The target is coiled-coil domain-containing protein 94 from Nosema.

Target sequence: MQSKGRKKSSYAPHSVRFATPFTIKCTKCGEYIVKNKRHNALKEVAVGEAFHDVQSFRFYIKCVNCKITMSIKTKPEWGEYVTEIGCVRVDKAQSEILESKESARDSLIEYEKELEALKKDVYSIMDSENYL

Starting antibody Fv: VH: EVKLHQSGAELVNPGASVKISCKAPGYSSNRNFFEWVKQRPGHGLEWIGEILTYYGQANYNEKFKDKATFTADTSSNTAYMQLSSLTSDDSAVYYCAKPPFDYWGQGTTVTVSS VL: DIELTQSPSSMYASLGERVTITCKASQDIKQNVNWFQQKPGKSPKTLIYHAEELEDGVPSRFSGSGSGQDYSLIISSLEFEDMGIYYCLQNGVITVTFGGGTKLELK

Predicted complex (target, then binder):
Amino acid sequence: MQSKGRKKSSYAPHSVRFATPFTIKCTKCGEYIVKNKRHNALKEVAVGEAFHDVQSFRFYIKCVNCKITMSIKTKPEWGEYVTEIGCVRVDKAQSEILESKESARDSLIEYEKELEALKKDVYSIMDSENYL
Amino acid sequence: EVKLHQSGAELVNPGASVKISCKAPGYSSNRNFFEWVKQRPGHGLEWIGEILTYYGQANYNEKFKDKATFTADTSSNTAYMQLSSLTSDDSAVYYCAKPPFDYWGQGTTVTVSS
Amino acid sequence: DIELTQSPSSMYASLGERVTITCKASQDIKQNVNWFQQKPGKSPKTLIYHAEELEDGVPSRFSGSGSGQDYSLIISSLEFEDMGIYYCLQNGVITVTFGGGTKLELK
Repeated sequence: MQSKGRKKSSYAPHSVRFATPFTIKCTKCGEYIVKNKRHNALKEVAVGEAFHDVQSFRFYIKCVNCKITMSIKTKPEWGEYVTEIGCVRVDKAQSEILESKESARDSLIEYEKELEALKKDVYSIMDSENYL
Repeated sequence: EVKLHQSGAELVNPGASVKISCKAPGYSSNRNFFEWVKQRPGHGLEWIGEILTYYGQANYNEKFKDKATFTADTSSNTAYMQLSSLTSDDSAVYYCAKPPFDYWGQGTTVTVSS
Repeated sequence: DIELTQSPSSMYASLGERVTITCKASQDIKQNVNWFQQKPGKSPKTLIYHAEELEDGVPSRFSGSGSGQDYSLIISSLEFEDMGIYYCLQNGVITVTFGGGTKLELK
């Protein structure tokens, strides 16, 4: 990041891909969004929250279940992220459990996709032989 | 209209266990989360904890960690709470709810005799 | 644990009165406050979520306000059906806490 004390015109939000820096829980529906999952987000400058000319940035993501807007903000004085609206941070121990279970489910889903693709290939071969 | 249906009233002996069910029929499977709440007359509402059925993870209020055990059957969209080693202090109405406490069950009265 | 201090613990009010119930948290809970109404023999009913958001089907005479540690539930013009016990709840951290409740009775 750069913008050291220079004045600029208004900062418009823009789309980015955002990996959640920690596990969060939606405060409306209770859905969990596990650390490091990527989301489409709107990024903006958190105006008036700079620290010694280092800007604070805000990221808006939508809950995957209930679609409320949640926000996560940078805290430049510590180089950290903090939750703002619509979500709360999950403690590290619980986050690691959820991350492990999410990773295992992702692996199972990929295995099932590979199996279904193999089944499709077999059917495609069988259909070609029948048309002959 | 969301309806959470809880199992019926229980009359149990001290030292016994009871298991309360909570079913959310006709509800989106993407909302895999149940809250459990205790209410005694004159004691208000107490959060017992929650079960995250998607992850198979339970979070307990420390006060209830040795009292309550949460399980779930995702195929039937049903959550369960078992209360163990019952004493008269466990006599209460127990509610299940969906976050952020928008949808509540009708309550299950547990009465510990003597 | 976050403590919620609800005030008053009970009150009497007349039909048509403006009623205010307060909820003070022991730390900043970032508007993660819900308000519930419970009538005798019934399960609680959500009125307000995220401090100020009115739940669907709740009459517009109910409103919520506040930020930081200080939150309020307001009934602009009390109706007979509004009698009961009101609770605040915080879910600004993983461990959920309820306020002690406010019993609202007809004067």

All structures and binding outcomes described here are predictions, with no measurement of affinity behind them.

The first variant combines H:P99W and H:P100F in CDR-H3 (H: and L: mark the heavy and light chains, target residues have no prefix, and each chain is numbered sequentially). The prolines rest against Cys29 and Lys28, respectively. Predicted affinity falls, and no reliable binding mode emerges. Adjacent aromatic rings may be too bulky for this target loop.

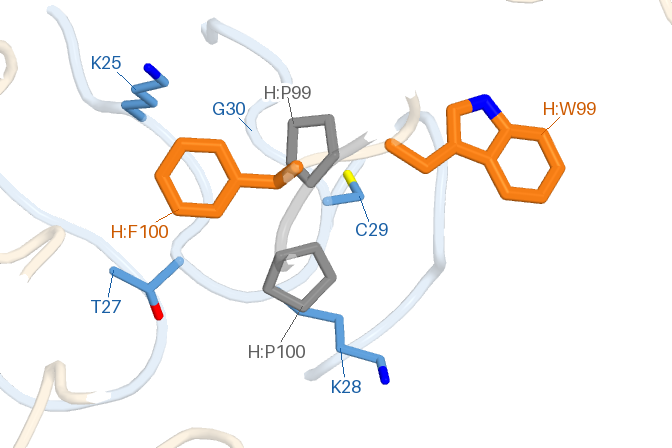
H:P99W and H:P100F beside Lys28 and Cys29, with old side chains in gray, new ones in orange and target residues in blue. The close-ups each come from a single predicted structure, whose polar contacts are dashed; some don't hold up in repeat predictions, and the text doesn't count them.

The next variant pairs H:N30S, at a CDR-H1 position without steady target contact, with L:H50T, which replaces a CDR-L2 histidine hydrogen-bonded to Thr27. The pair is predicted to be harmless but no improvement, so the starting design remains the incumbent. H:Ser30 only grazes Asn65, as L:Thr50 does Thr27, suggesting that the histidine's hydrogen bond is dispensable here.

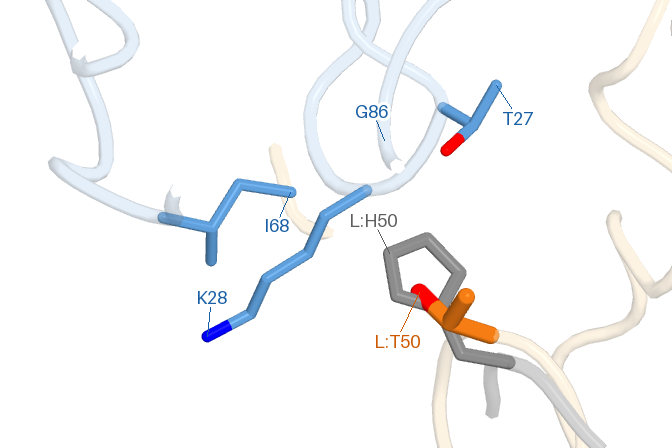
L:H50T with Thr27, Lys28, Ile68 and Gly86.

H:R31S and H:G56K alter a CDR-H1 arginine that brushes Asn65 and a CDR-H2 glycine whose backbone hydrogen-bonds to Lys101. This variant is predicted to bind more weakly. Its placement is uncertain, though a new lysine near Lys101 could bring repulsion.

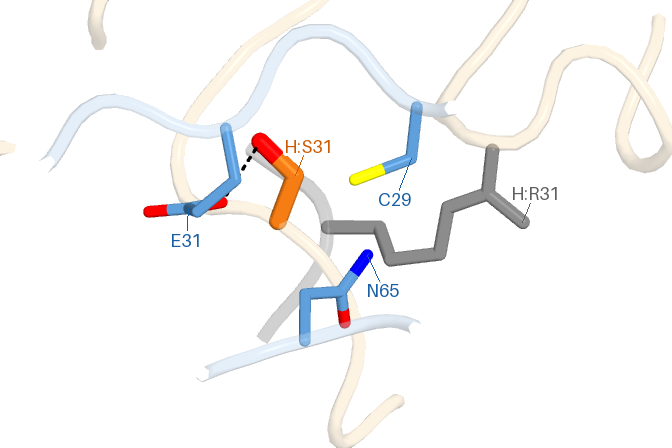
H:R31S near Cys29, Glu31 and Asn65.

L:Y49V changes only a framework tyrosine that lies against Lys28. The edit is predicted to be harmful and leaves the complex poorly defined. Valine probably cannot match the broad surface that the ring offers the lysine.

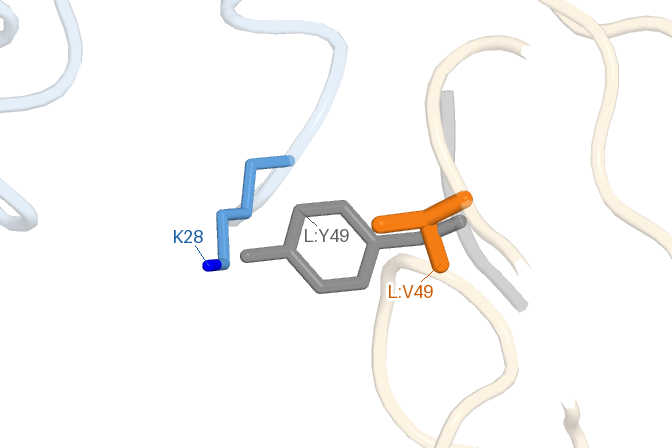
L:Y49V next to Lys28.

H:Q57T in CDR-H2 comes together with H:P99G; the original residues contact Leu98 and Cys29, respectively. Predicted affinity rises, and this variant becomes the incumbent. Both new residues touch the target only lightly, but L:Gln31 and L:His50 now meet Ile85 and L:Asn32 hydrogen-bonds to the Gly86 backbone, while L:Ile94 leaves Val90. The smaller residues may let the light chain settle differently, although neither edit can be credited alone.

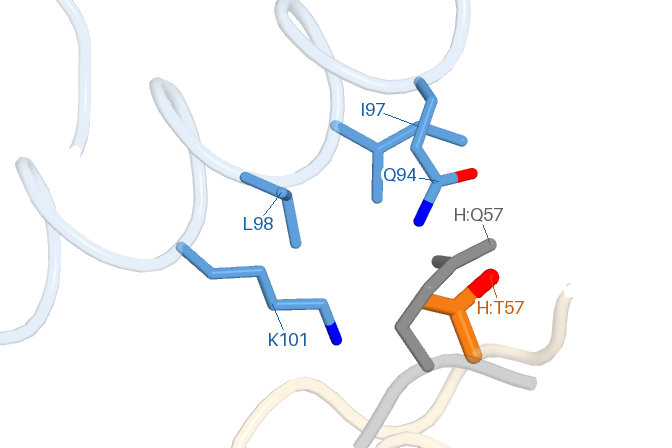
H:Q57T facing Gln94, Ile97, Leu98 and Lys101.

H:N59D places an acid where a CDR-H2 asparagine hydrogen-bonds to Tyr32. Predicted affinity falls sharply, with no dependable structure to inspect. Since the shape scarcely changes, the likely cause is the added charge or the loss of the amide's hydrogen-bond donor.

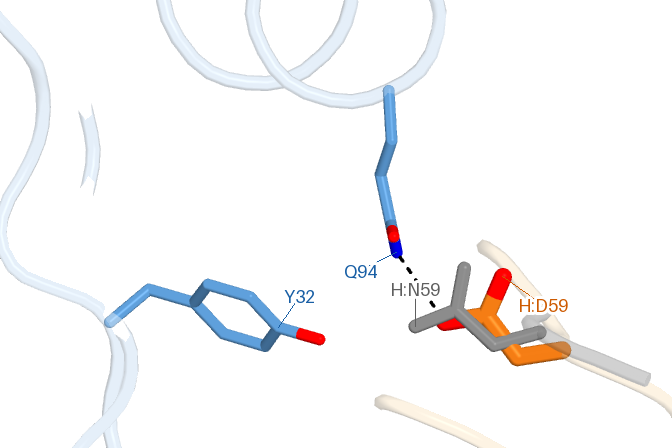
H:N59D with Tyr32 and Gln94.

In CDR-L1, L:K30Y replaces a lysine that lies against Glu84 and hydrogen-bonds to the Thr83 backbone. The variant is predicted to bind more tightly and is carried forward. The tyrosine keeps the Glu84 contact without that hydrogen bond. Across the interface, H:Leu52 reaches Lys25 and Gly30, and H:Thr57 replaces H:Glu50 in hydrogen-bonding to Tyr32, while H:Tyr54 and H:Tyr55 lose packing against Arg105 and Lys101. The benefit may therefore reflect a shift of the whole Fv.

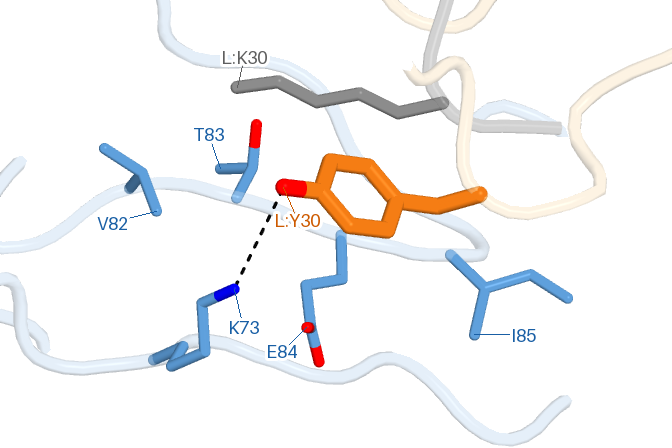
L:K30Y near Thr83, Glu84 and Ile85.

H:T57V removes the hydroxyl from the threonine now bonded to Tyr32, and H:P100R replaces the proline resting on Thr27 and Lys28. Together they are predicted to be very harmful, and the Fv cannot be placed reliably. A lost hydrogen bond and a positive charge beside Lys28 are both plausible causes.

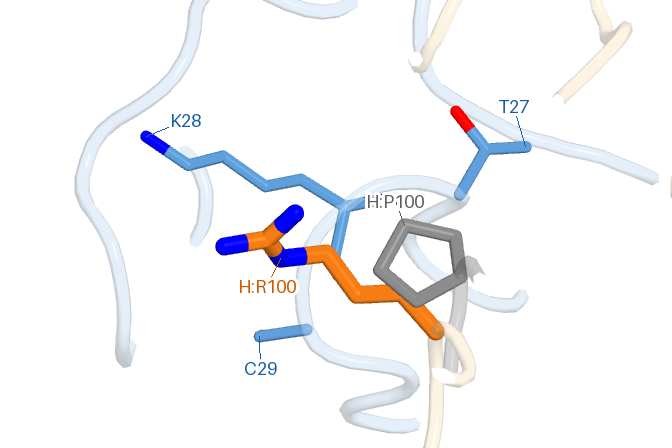
H:P100R beside Thr27, Lys28 and Cys29.

The same proline is edited by H:P100W, alongside H:E50Y at a CDR-H2 glutamate that forms a salt bridge with Lys25. This variant is predicted to bind far more weakly. Its contacts are unresolved, but tyrosine cannot supply the charge pair, and tryptophan may crowd the loop.

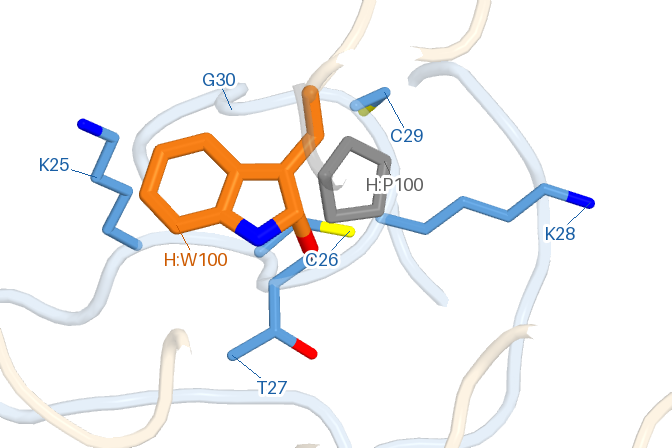
H:P100W and the target segment from Lys25 to Gly30.

H:D102E lengthens a CDR-H3 aspartate salt-bridged to Lys28, while L:Y30P removes the ring lying on Glu84. Predicted affinity drops steeply, and no trustworthy arrangement is found. The longer acid might misalign the bridge, or proline might distort CDR-L1.

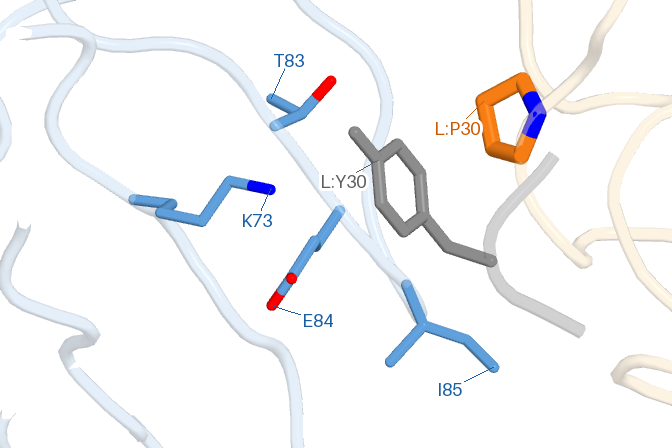
L:Y30P with Lys73, Thr83, Glu84 and Ile85.

H:F33S in CDR-H1 is next combined with H:P100M. The phenylalanine covers Lys28, Cys29 and Gly30, and the proline contacts Thr27 and Lys28. The pair is predicted to be helpful and enters the incumbent. H:Met100 spreads over Lys25 and the stretch from Thr27 to Gly30, whereas H:Ser33 hardly reaches the target. H:Asn32 gains a hydrogen bond to the Cys29 backbone and H:Glu35 a salt bridge with Lys25, although H:Leu52 and H:Tyr55 give up some packing. Removing the ring plausibly makes room for the flexible methionine, so the edits may depend on each other.

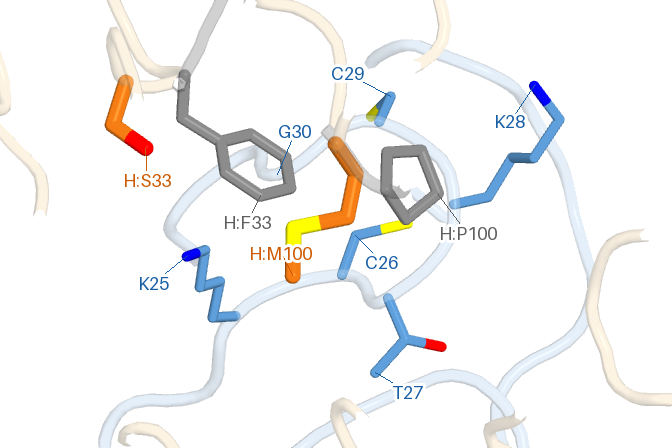
H:P100M and H:F33S along the segment from Lys25 to Gly30.

H:E35K reverses the charge of the CDR-H1 glutamate paired with Lys25, and H:Y54L replaces the CDR-H2 tyrosine lying against Arg105. Weaker binding is predicted. H:Lys35 now sits close to Lys25, H:Leu54 scarcely meets Arg105, and H:Met100 loses its packing against Cys29. Repulsion and reduced packing probably both contribute.

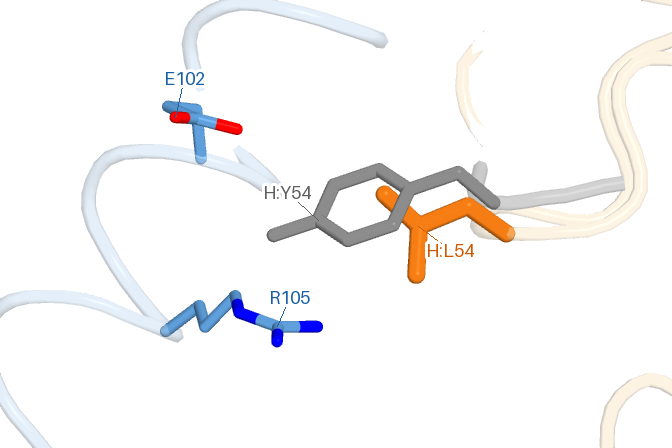
H:Y54L near Glu102 and Arg105.

H:R31K exchanges an arginine that by now contacts Glu31, shares a backbone hydrogen bond with Tyr32 and forms a salt bridge with Glu102. Predicted affinity rises, and the edit is kept. Lysine makes the same interactions, so the contacts do not explain the gain.

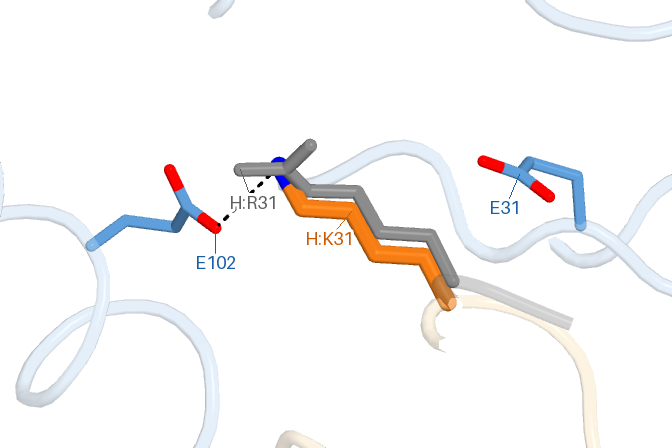
H:R31K with Glu31 and Glu102.

H:G99N adds a side chain where glycine skims Lys28 to Gly30, and L:Y49I replaces the tyrosine against Lys28. The combination is predicted to be harmful, and the incumbent stands. H:Asn99 contacts Cys29 and L:Ile49 still meets Lys28, but the salt bridge from H:Asp102 to Lys28 disappears, as does packing of L:Gln31 on Ile85 and L:His50 on Ile68. Either edit may disturb the surrounding fit.

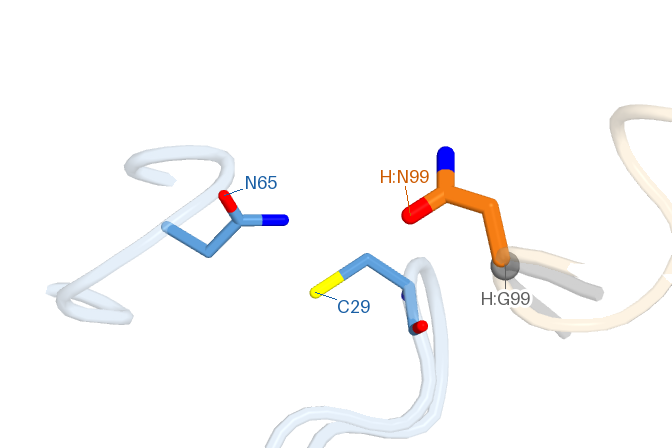
H:G99N near Cys29 and Asn65.

The best design overall carries H:R31K, H:F33S, H:Q57T, H:P99G, H:P100M and L:K30Y. It is predicted to bind far more tightly than the starting Fv, with moderate confidence in the modelled interface.

Final design: VH: EVKLHQSGAELVNPGASVKISCKAPGYSSNKNSFEWVKQRPGHGLEWIGEILTYYGTANYNEKFKDKATFTADTSSNTAYMQLSSLTSDDSAVYYCAKGMFDYWGQGTTVTVSS VL: DIELTQSPSSMYASLGERVTITCKASQDIYQNVNWFQQKPGKSPKTLIYHAEELEDGVPSRFSGSGSGQDYSLIISSLEFEDMGIYYCLQNGVITVTFGGGTKLELK

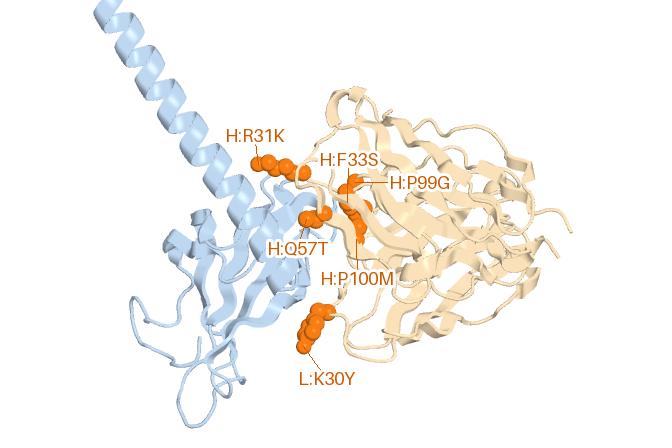
The final complex, with the target in pale blue, the binder in pale orange and side chains that differ from the start as orange spheres.

The predictions favor a binder that surrounds the target segment from Lys25 to Gly30 with acids and close packing. H:Glu35 and H:Glu50 pair with Lys25, while H:Asp102 and L:Glu55 pair with Lys28, which also rests against the aromatic L:Tyr49. Flexible methionine at H:100 suits this segment when accompanied by small residues at H:33 and H:99, and L:Asn32 and L:Asn91 supply hydrogen bonds to Thr27.

Around this core, the predictions favor a neutral amide at H:59 for Tyr32 and Gln94, lysine over arginine at H:31 near Glu102, and tyrosine at L:30 against Glu84. Tyrosines at H:54 and H:55 and a small polar residue at H:57 meet the target helix. The clearest things to avoid are aspartate at H:59 and valine in place of the ring at L:49. Paired edits also argue, less directly, against positive charge near Lys25 or Lys28, changes to the acids that engage them, and large aromatics at H:99 and H:100.